# An antibody Fv against a Bacillales SMI1/KNR4 family protein

The target is an SMI1/KNR4 family protein from Bacillales, or possibly one domain of it: MWKDYLSNISVECQFQNPVTKFELQSVEDNLHVKIPAKILELYKETNGVFGHYGISYIWSTEQMIRENLFARNLHNNMDNFLFISDAGNGDLFGYSFVDGMQQNECIYCWNHEDGRVKIISPSLEEFLKGWILGEISI

The starting binder is an antibody Fv with heavy and light variable domains: VH: QVQLLQSGAELVRPGSSVKISCKASGYTFTVSPMHWVKQRPGQGLEWIGQINPESGETHYNGNFRDKATLTADKSSSTAYMHLSSLTSEDSAVYFCARTNMRYKGFAYWGQGTLVTVSA VL: DIQMTQSPASLSVSVGETVTITCRASENILGVLIWYQQKQGKSPQLLVYATSNLADGVPSRFSGSGSGTQYSLKINSLQSEDFGSYYCQHFVNKLFTFGAGTKLEIK

Folding the sequences together gives this model.
């Protein structure tokens, strides 16, 4: 269970109501993607994962749509990703995508200043653990 | 540090053309579109268009579709704007600009290039 | 295409006064509105992003607000360095639109 896993990492994690079928369809319709299976599992429990001071560890469906569309509008080849979270400084975290399909389980970091991309974690579970605990350096 | 350095002022005759440049440094040129903005003396800002330096894809304000042509040279990290069939209405300062993802707006601007069309 | 109607076109005001500049969009722009300041002979500088967030180094006497189609920039207790021109801006579908601008002049 995602809520149990995340609450064991930090009691300060904040959760929302589960994502509805309409909200899931809205992501796929607006972004032309198949939602990654691990994100779908998480969204069945909560529409995003949040911390203090407005931090989003995992975006809500509304944030995901909005922020991915902004990225695609403002920078080149951003549909080669599905972004799921941000670092708060303009850097984005997400999956590698080709033609609306996830390519692997790794989480990538896209650097907002120079556009460099690197693997930041091998899985969503490890990413969230590292990011919430402050162990990921970007 | 992101820097946009534009070519120098131009004094040109009506009916001619001009090509102005914007050299980018401090980032990978092809990751972000380059935008161009017009400002006539004492007037407001007018967005002209943008170019994707990797693919060459462009998007224009309809008012400039037959006036401006945007190109880019990846090897020199330089964007260009060609203005054709110049009239006094084209006398302006022209800026290149780039967005950033933090602000989602034009965070980086060139210094501007003055184009003067003199009869 | 979204049209941006900015008002007033100009203001003549004194140091210490408070002003409000408005920007109206022809349709809902979902709260993504940018304000720029441009001083005479200089490039524009980004002032406010996402309707209400100040860019780094911008004084707290500036504030942005709005939603839907109506947006405002407020400047409290004007300083001499605040005179210049102000522009709102929005983008959609890779097309960018500036408001016509507001020239803020010393009385």
């Amino acid at each position: 269970m995602w809520k149990d896993y995340l609450s064991n990492i930090s009691v300060e994690c904040q959760f929302q109501n589960p994502v509805t079928k309409f909200e899931l369809q809205s992501v796929e319709d607006n972004l032309h993607v198949k939602i990654p299976a691990k994100i779908l599992e998480l969204y069945k429990e909560t529409n995003g994962v949040f911390g203090h001071y407005g931090i989003s560890y995992i975006w809500s469906t509304e944030q995901m749509i909005r922020e991915n569309l902004f990225a695609r509008n403002l920078h080149n080849n951003m549909d080669n990703f599905l972004f799921i979270s941000d670092a708060g400084n303009g850097d984005l975290f997400g999956y590698s995508f080709v033609d609306g399909m996830q390519q692997n389980e790794c989480i990538y970091c896209w650097n907002h200043e120079d556009g460099r991309v690197k693997i930041i974690s091998p899985s969503l579970e490890e990413f969230l653990k590292g990011w919430i605990l402050g162990e990921i350096s970007i | 540090q992101v820097q946009l350095l534009q070519s120098g002022a131009e004094l040109v005759r009506p009916g001619s053309s001009v090509k102005i440049s914007c050299k980018a440094s401090g980032y990978t040129f092809t990751v972000s579109p380059m935008h161009w903005v017009k400002q006539r003396p004492g007037q407001g800002l007018e967005w002209i268009g943008q170019i994707n330096p990797e693919s060459g894809e462009t998007h224009y304000n309809g008012n400039f579709r037959d006036k401006a042509t945007l190109t880019a040279d990846k090897s020199s990290s330089t964007a260009y704007m060609h203005l054709s069939s110049l009239t006094s209405e084209d006398s302006a300062v022209y800026f290149c600009a780039r967005t950033n993802m933090r602000y989602k707006g034009f965070a980086y601007w060139g210094q501007g290039t003055l184009v003067t069309v003199s009869a | 295409d979204i049209q941006m109607t900015q008002s007033p076109a100009s203001l003549s005001v004194s140091v210490g006064e408070t002003v409000t500049i408005t920007c109206r969009a022809s349709e809902n722009i979902l709260g993504v509105l940018i304000w720029y300041q441009q001083k005479q002979g200089k490039s524009p500088q980004l002032l406010v992003y996402a309707t209400s967030n100040l860019a780094d180094g911008v004084p707290s006497r500036f504030s942005g607000s709005g939603s839907g189609t109506q947006y405002s920039l407020k400047i409290n207790s004007l300083q001499s360095e605040d005179f210049g021109s102000y522009y709102c801006q929005h983008f959609v579908n890779k097309l960018f639109t500036f408001g016509a601008g507001t020239k803020l002049e010393i009385k």

The site centers on a helical stretch of the target that includes E67, F70, N73 and L74. The target's H75 and N76 follow in a loop, and nearby lie its N89, its strand residue W110 and its H112–D114 loop. Numbering is sequential along each chain.

Nothing here is measured: the structures are predicted, and each effect reflects how a model rates the interface. Every mutant is made from, and compared with, the best design so far, called the baseline.

## Around target L74, H75 and N76

Light-chain L95V scores about level with the baseline. Neither leucine nor valine at this CDR3 position makes steady contact with the target, which probably explains the indifference, although backbone hydrogen bonds elsewhere, to target R72 and D114, drop out. The starting design remains the baseline.

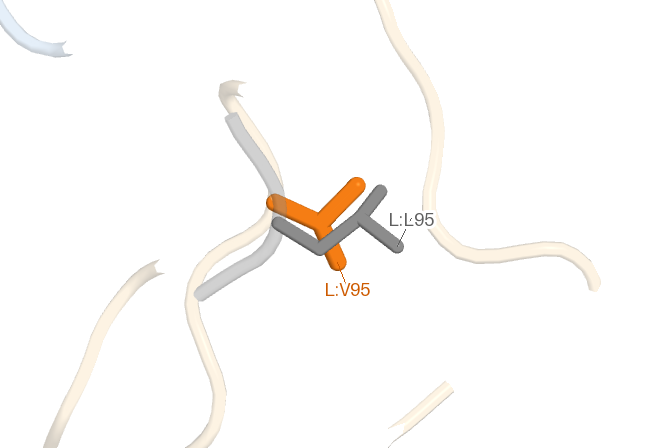
Light-chain L95V, with the old side chain in gray and the new in orange; target residues, blue in these close-ups, are too distant to be drawn. In every panel, a dashed line is a polar contact in that particular model; a bond that most other predictions lack is treated as absent in the text.

Heavy-chain T99R scores far below the baseline and is dropped. The CDR3 threonine rests against target L74 and hydrogen-bonds to its backbone. Arginine still touches L74 but bonds to target N73 instead, while heavy-chain P33 and N52 lose packing on the target's H75–N76 loop. A long, charged side chain may be too much for a place where a short one reaches the backbone.

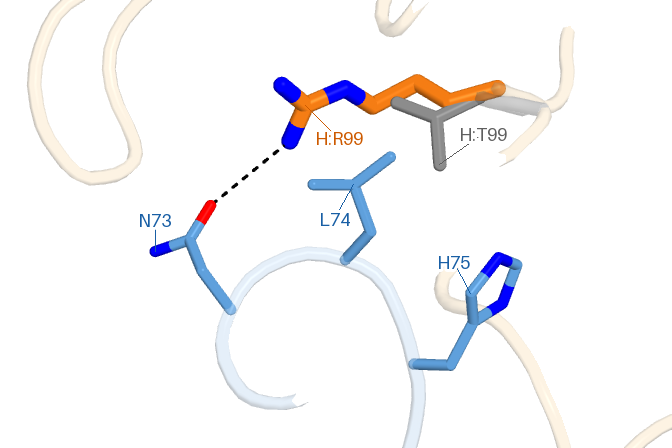
Heavy-chain T99R with target N73, L74 and H75.

With heavy-chain S32H, the design scores below the baseline. The CDR1 serine only grazes target L74, H75 and N76, whereas histidine hydrogen-bonds to H75 and lies against H75 and W110. However, heavy-chain T99 loses its bond to the target L74 backbone, so the ring may gain its contacts at a neighbor's expense. Serine stays.

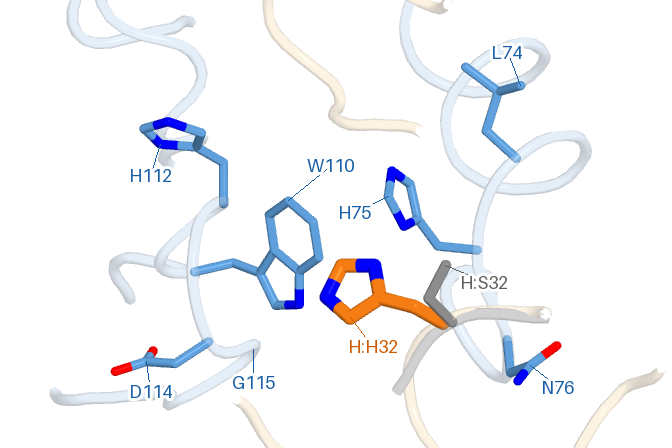
Heavy-chain S32H with target L74–N76, W110, H112, D114 and G115.

Heavy-chain P33L together with light-chain F91M scores far below the baseline. The CDR1 proline sits against target H75 and N76, and leucine shifts to L74. The CDR3 phenylalanine spans target F70, N73 and L74, of which methionine keeps only F70. Heavy-chain T28 and R98 also lose their bonds to the backbone of the target's H112–D114 loop. Both changes replace a rigid ring with a more flexible side chain, and either could be responsible. Neither is kept.

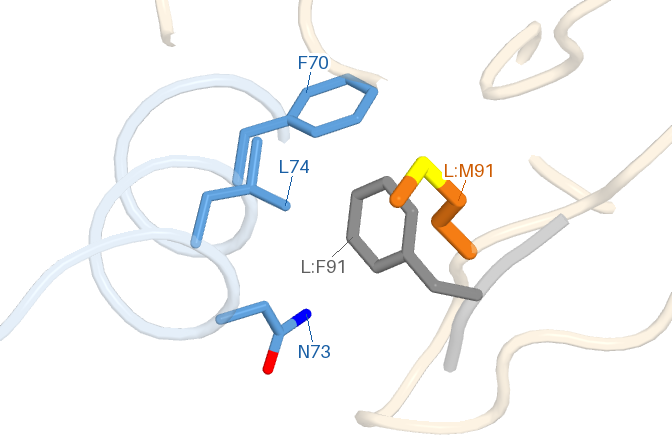
Light-chain F91M with target F70, N73 and L74.

Heavy-chain N52I scores above the baseline. The CDR2 asparagine both touches and hydrogen-bonds to target N76, and isoleucine retains just the packing. Heavy-chain T28, T30 and V31 lose hydrogen bonds too, but across the interface light-chain L30 gains target N30 and L69, and light-chain V32 gains L69. The benefit may come from a small shift of the whole Fv that buries more nonpolar surface. This mutant becomes the baseline.

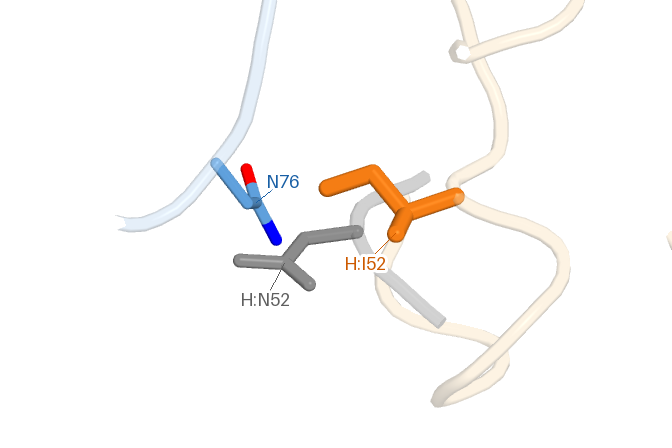
Heavy-chain N52I with target N76.

## The light chain at target F70

Light-chain F91L, on its own, scores far below the baseline and is discarded. The model cannot place this mutant reliably, so there are no new contacts to read. Phenylalanine covers target F70, N73 and L74, and its broad aromatic face plausibly supplies something that leucine, like methionine, lacks.

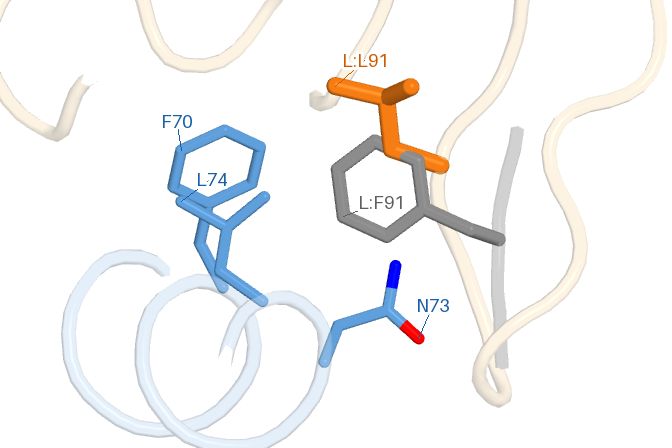
Light-chain F91L with target F70, N73 and L74.

Light-chain A50Q also scores far below the baseline. The CDR2 alanine fits against target R66 and F70. Glutamine keeps F70 and adds a hydrogen bond to target E67, but light-chain L30 and V32 lose the contacts with target N30 and L69 that arrived with heavy-chain N52I. The longer side chain may hold the light chain off the helix, so alanine stays.

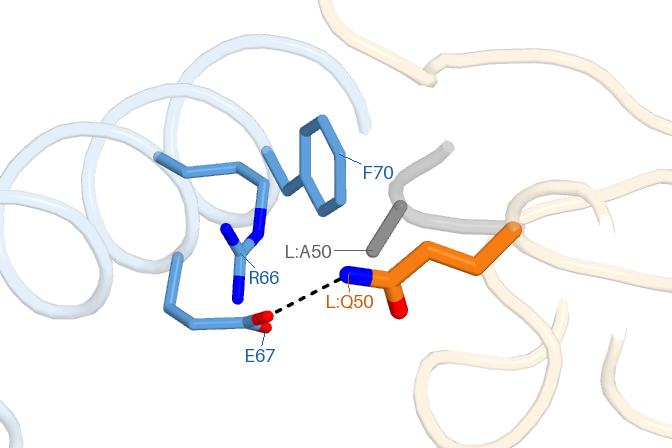
Light-chain A50Q with target R66, E67 and F70.

## The CDR1 loops and their surroundings

The pairing of heavy-chain V31H with light-chain I34L scores above the baseline. In the baseline, the valine touches target E113 and D114 and makes a backbone hydrogen bond to H75. Histidine gives up that bond but extends the packing to target G115, and its polar ring may suit this acidic loop. At light-chain 34, leucine meets target F70 just as isoleucine does.

Nearby, heavy-chain T28 gains a bond to the target E113 backbone. Heavy-chain M101 trades packing on target L74 and H75 for contact with L92 and a backbone hydrogen bond to H75. The credit cannot be divided between the changes, and both enter the new baseline.

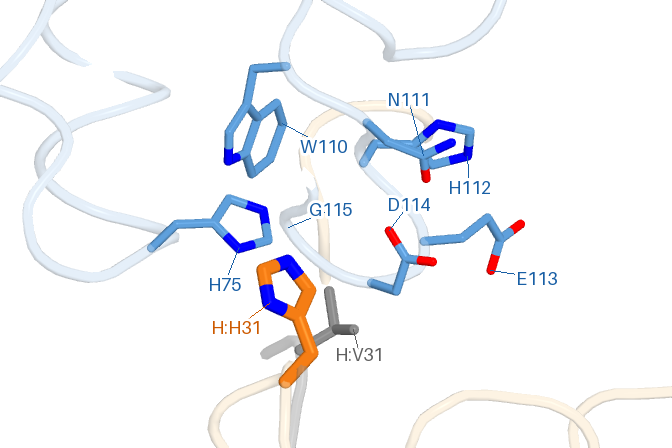
Heavy-chain V31H with target H75 and W110–G115.

Light-chain L30I plus V32T scores far below that baseline and is set aside. The leucine lies against target N30, I65 and L69, and the valine against L69 and F70. Afterward, isoleucine only brushes target R66, threonine has no steady partner, and light-chain L34 and A50 lose F70 as well. A new salt bridge from heavy-chain R98 to target E113 does not compensate. Altered branching at 30, a hydroxyl at 32, or both may spoil the fit to this nonpolar patch.

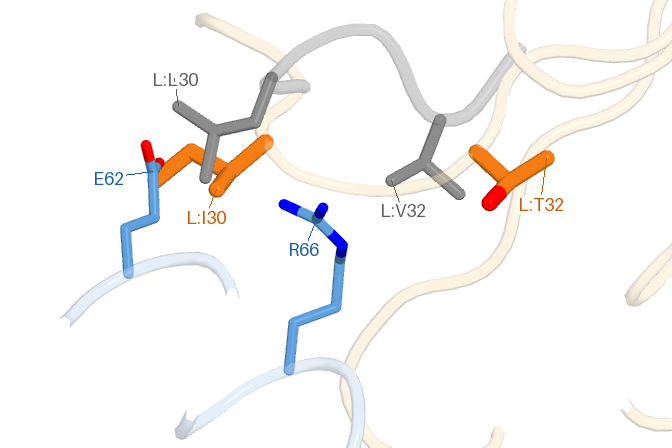
Light-chain L30I and V32T with target E62 and R66, the old binder laid onto the new pose.

## The CDR3 loops and their neighbors

Combining heavy-chain E57L with light-chain F91L gives a mutant that scores far below the baseline. The CDR2 glutamate hardly reaches target N76, while leucine rests against it. Leucine at light-chain 91 keeps target F70 and N73 and adds a backbone hydrogen bond to N73, but misses L74. Heavy-chain M101 also loses its bond to target H75. Since F91L carries a large penalty alone in the earlier baseline, it is the likelier cause, and the effect of E57L stays unknown. Neither is adopted.

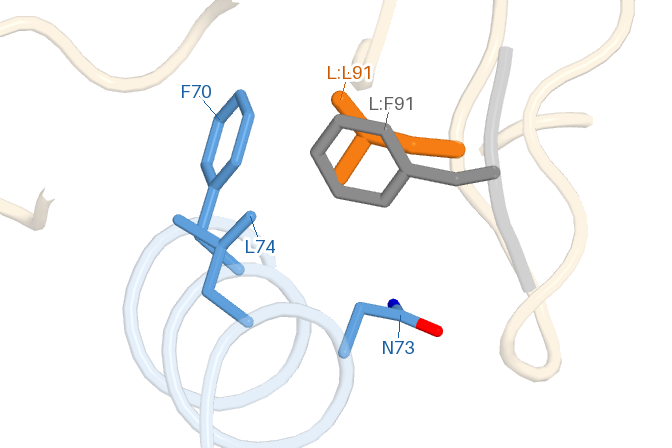
Light-chain F91L with target F70, N73 and L74.

Heavy-chain H31V with heavy-chain N100S scores far below the baseline. The restored valine recovers its backbone bond to target H75 and keeps E113 and D114, but loses G115. In CDR3, asparagine skims target L74, H75 and H112, and serine skims only L74. These modest differences do not explain so large a drop. The result fits a useful histidine at 31, but N100 might also shape its loop, so both residues stay.

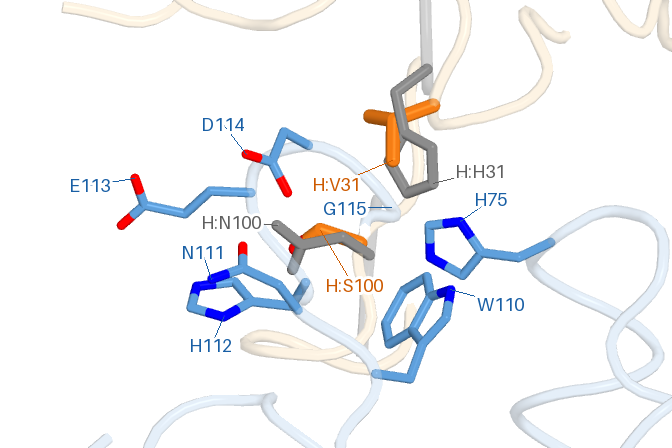
Heavy-chain H31V and N100S with target H75 and W110–G115.

A mutant carrying heavy-chain R102Q and light-chain N93R scores far below the baseline and is not kept. In the baseline, the arginine lies against target N89 and the asparagine makes a backbone hydrogen bond to target N73. The mutant's predicted placement is too uncertain to show what replaces these contacts, or which change matters more.

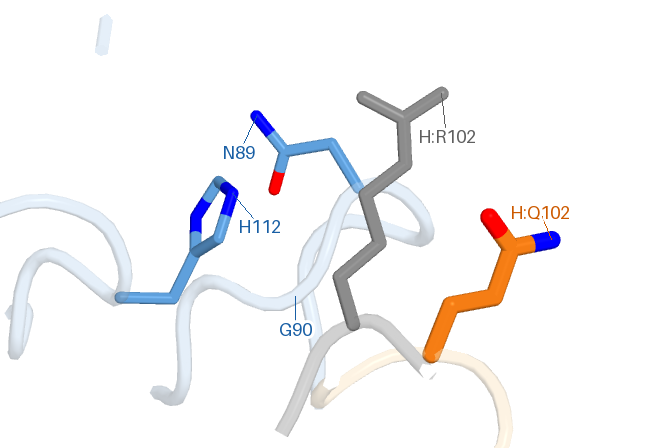
Heavy-chain R102Q with target N89, G90 and H112.

Light-chain K94M scores far below the baseline, again without a dependable predicted arrangement. The lysine touches target N73, bonds to it through the backbone, and hydrogen-bonds to target N76 and the H75 backbone. Methionine has similar reach but no amino group to donate hydrogen bonds, a likely reason for the loss. Lysine is retained.

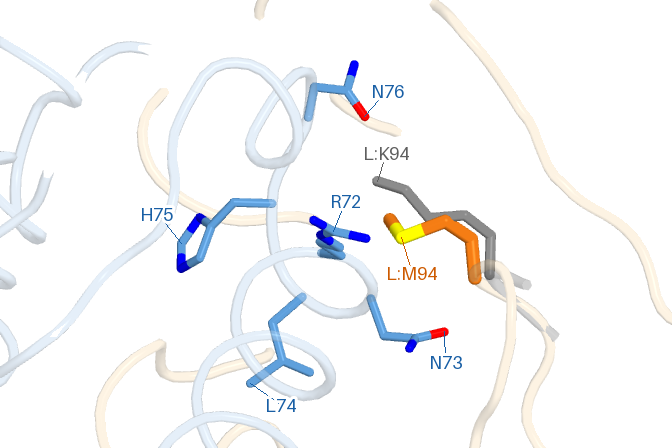
Light-chain K94M with target R72–N76, the mutant laid onto the baseline's pose.

Heavy-chain I52V with heavy-chain M101I scores far below the baseline, and the model settles on no trustworthy binding mode. In the baseline, I52 touches target N76, while M101 reaches among target F70, A71, G90, L92 and W110 and makes a backbone bond to H75. A shorter, branched isoleucine may fit that pocket poorly, though the smaller valine at 52 could contribute. The baseline stands.

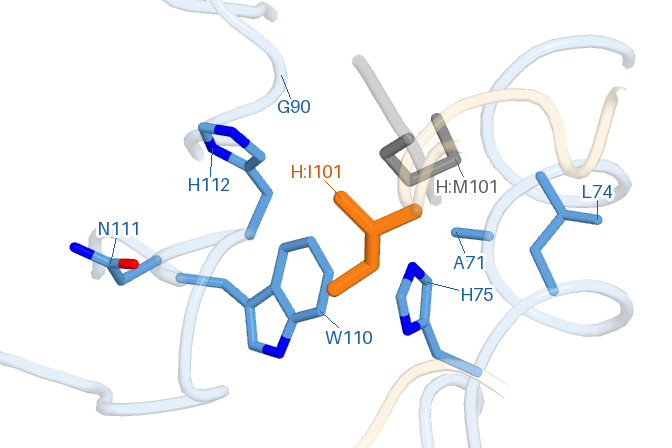
Heavy-chain M101I with target A71, L74, H75, G90 and W110–H112, the mutant laid onto the baseline's pose.

## The interface as a whole

The best design carries heavy-chain V31H and N52I and light-chain I34L. It scores far above the starting Fv, and its interface is predicted with confidence.

Its sequence is: VH: QVQLLQSGAELVRPGSSVKISCKASGYTFTHSPMHWVKQRPGQGLEWIGQIIPESGETHYNGNFRDKATLTADKSSSTAYMHLSSLTSEDSAVYFCARTNMRYKGFAYWGQGTLVTVSA VL: DIQMTQSPASLSVSVGETVTITCRASENILGVLLWYQQKQGKSPQLLVYATSNLADGVPSRFSGSGSGTQYSLKINSLQSEDFGSYYCQHFVNKLFTFGAGTKLEIK

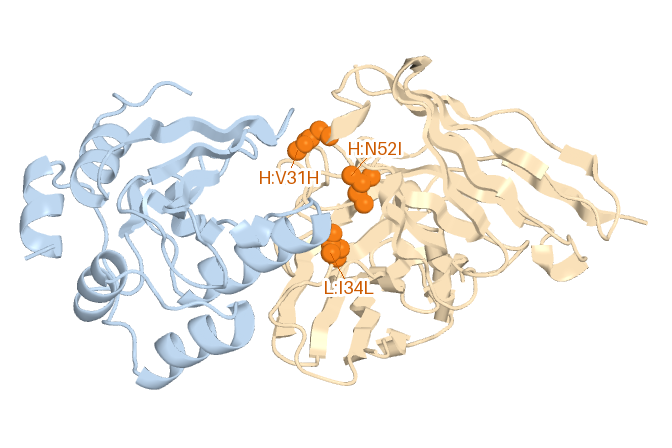
The final complex, with the target in pale blue, the binder in pale orange and side chains that differ from the start as orange spheres.

The predictions favor close nonpolar packing on the target's helix: an aromatic ring at light-chain 91 over target F70 and L74, a small residue at light-chain 50, and aliphatic side chains at light-chain 30, 32 and 34 along target I65, L69 and F70. Heavy-chain M101 fills the pocket beside target W110, and heavy-chain K104 pairs with target E67, though neither is tested alone.

At the target's L74–N76 stretch, they favor short hydrogen-bonding threonine at heavy-chain 99, a long hydrogen-bond donor at light-chain 94 and isoleucine at heavy-chain 52. Histidine at heavy-chain 31 appears to suit target E113–G115, but is only tested alongside other changes.

What they disfavor is added bulk at heavy-chain 32 or 99 or light-chain 50, and loss of the ring at light-chain 91 or the amino group at light-chain 94. In these models, a new hydrogen bond does not pay when the side chain that makes it costs its neighbors their contacts.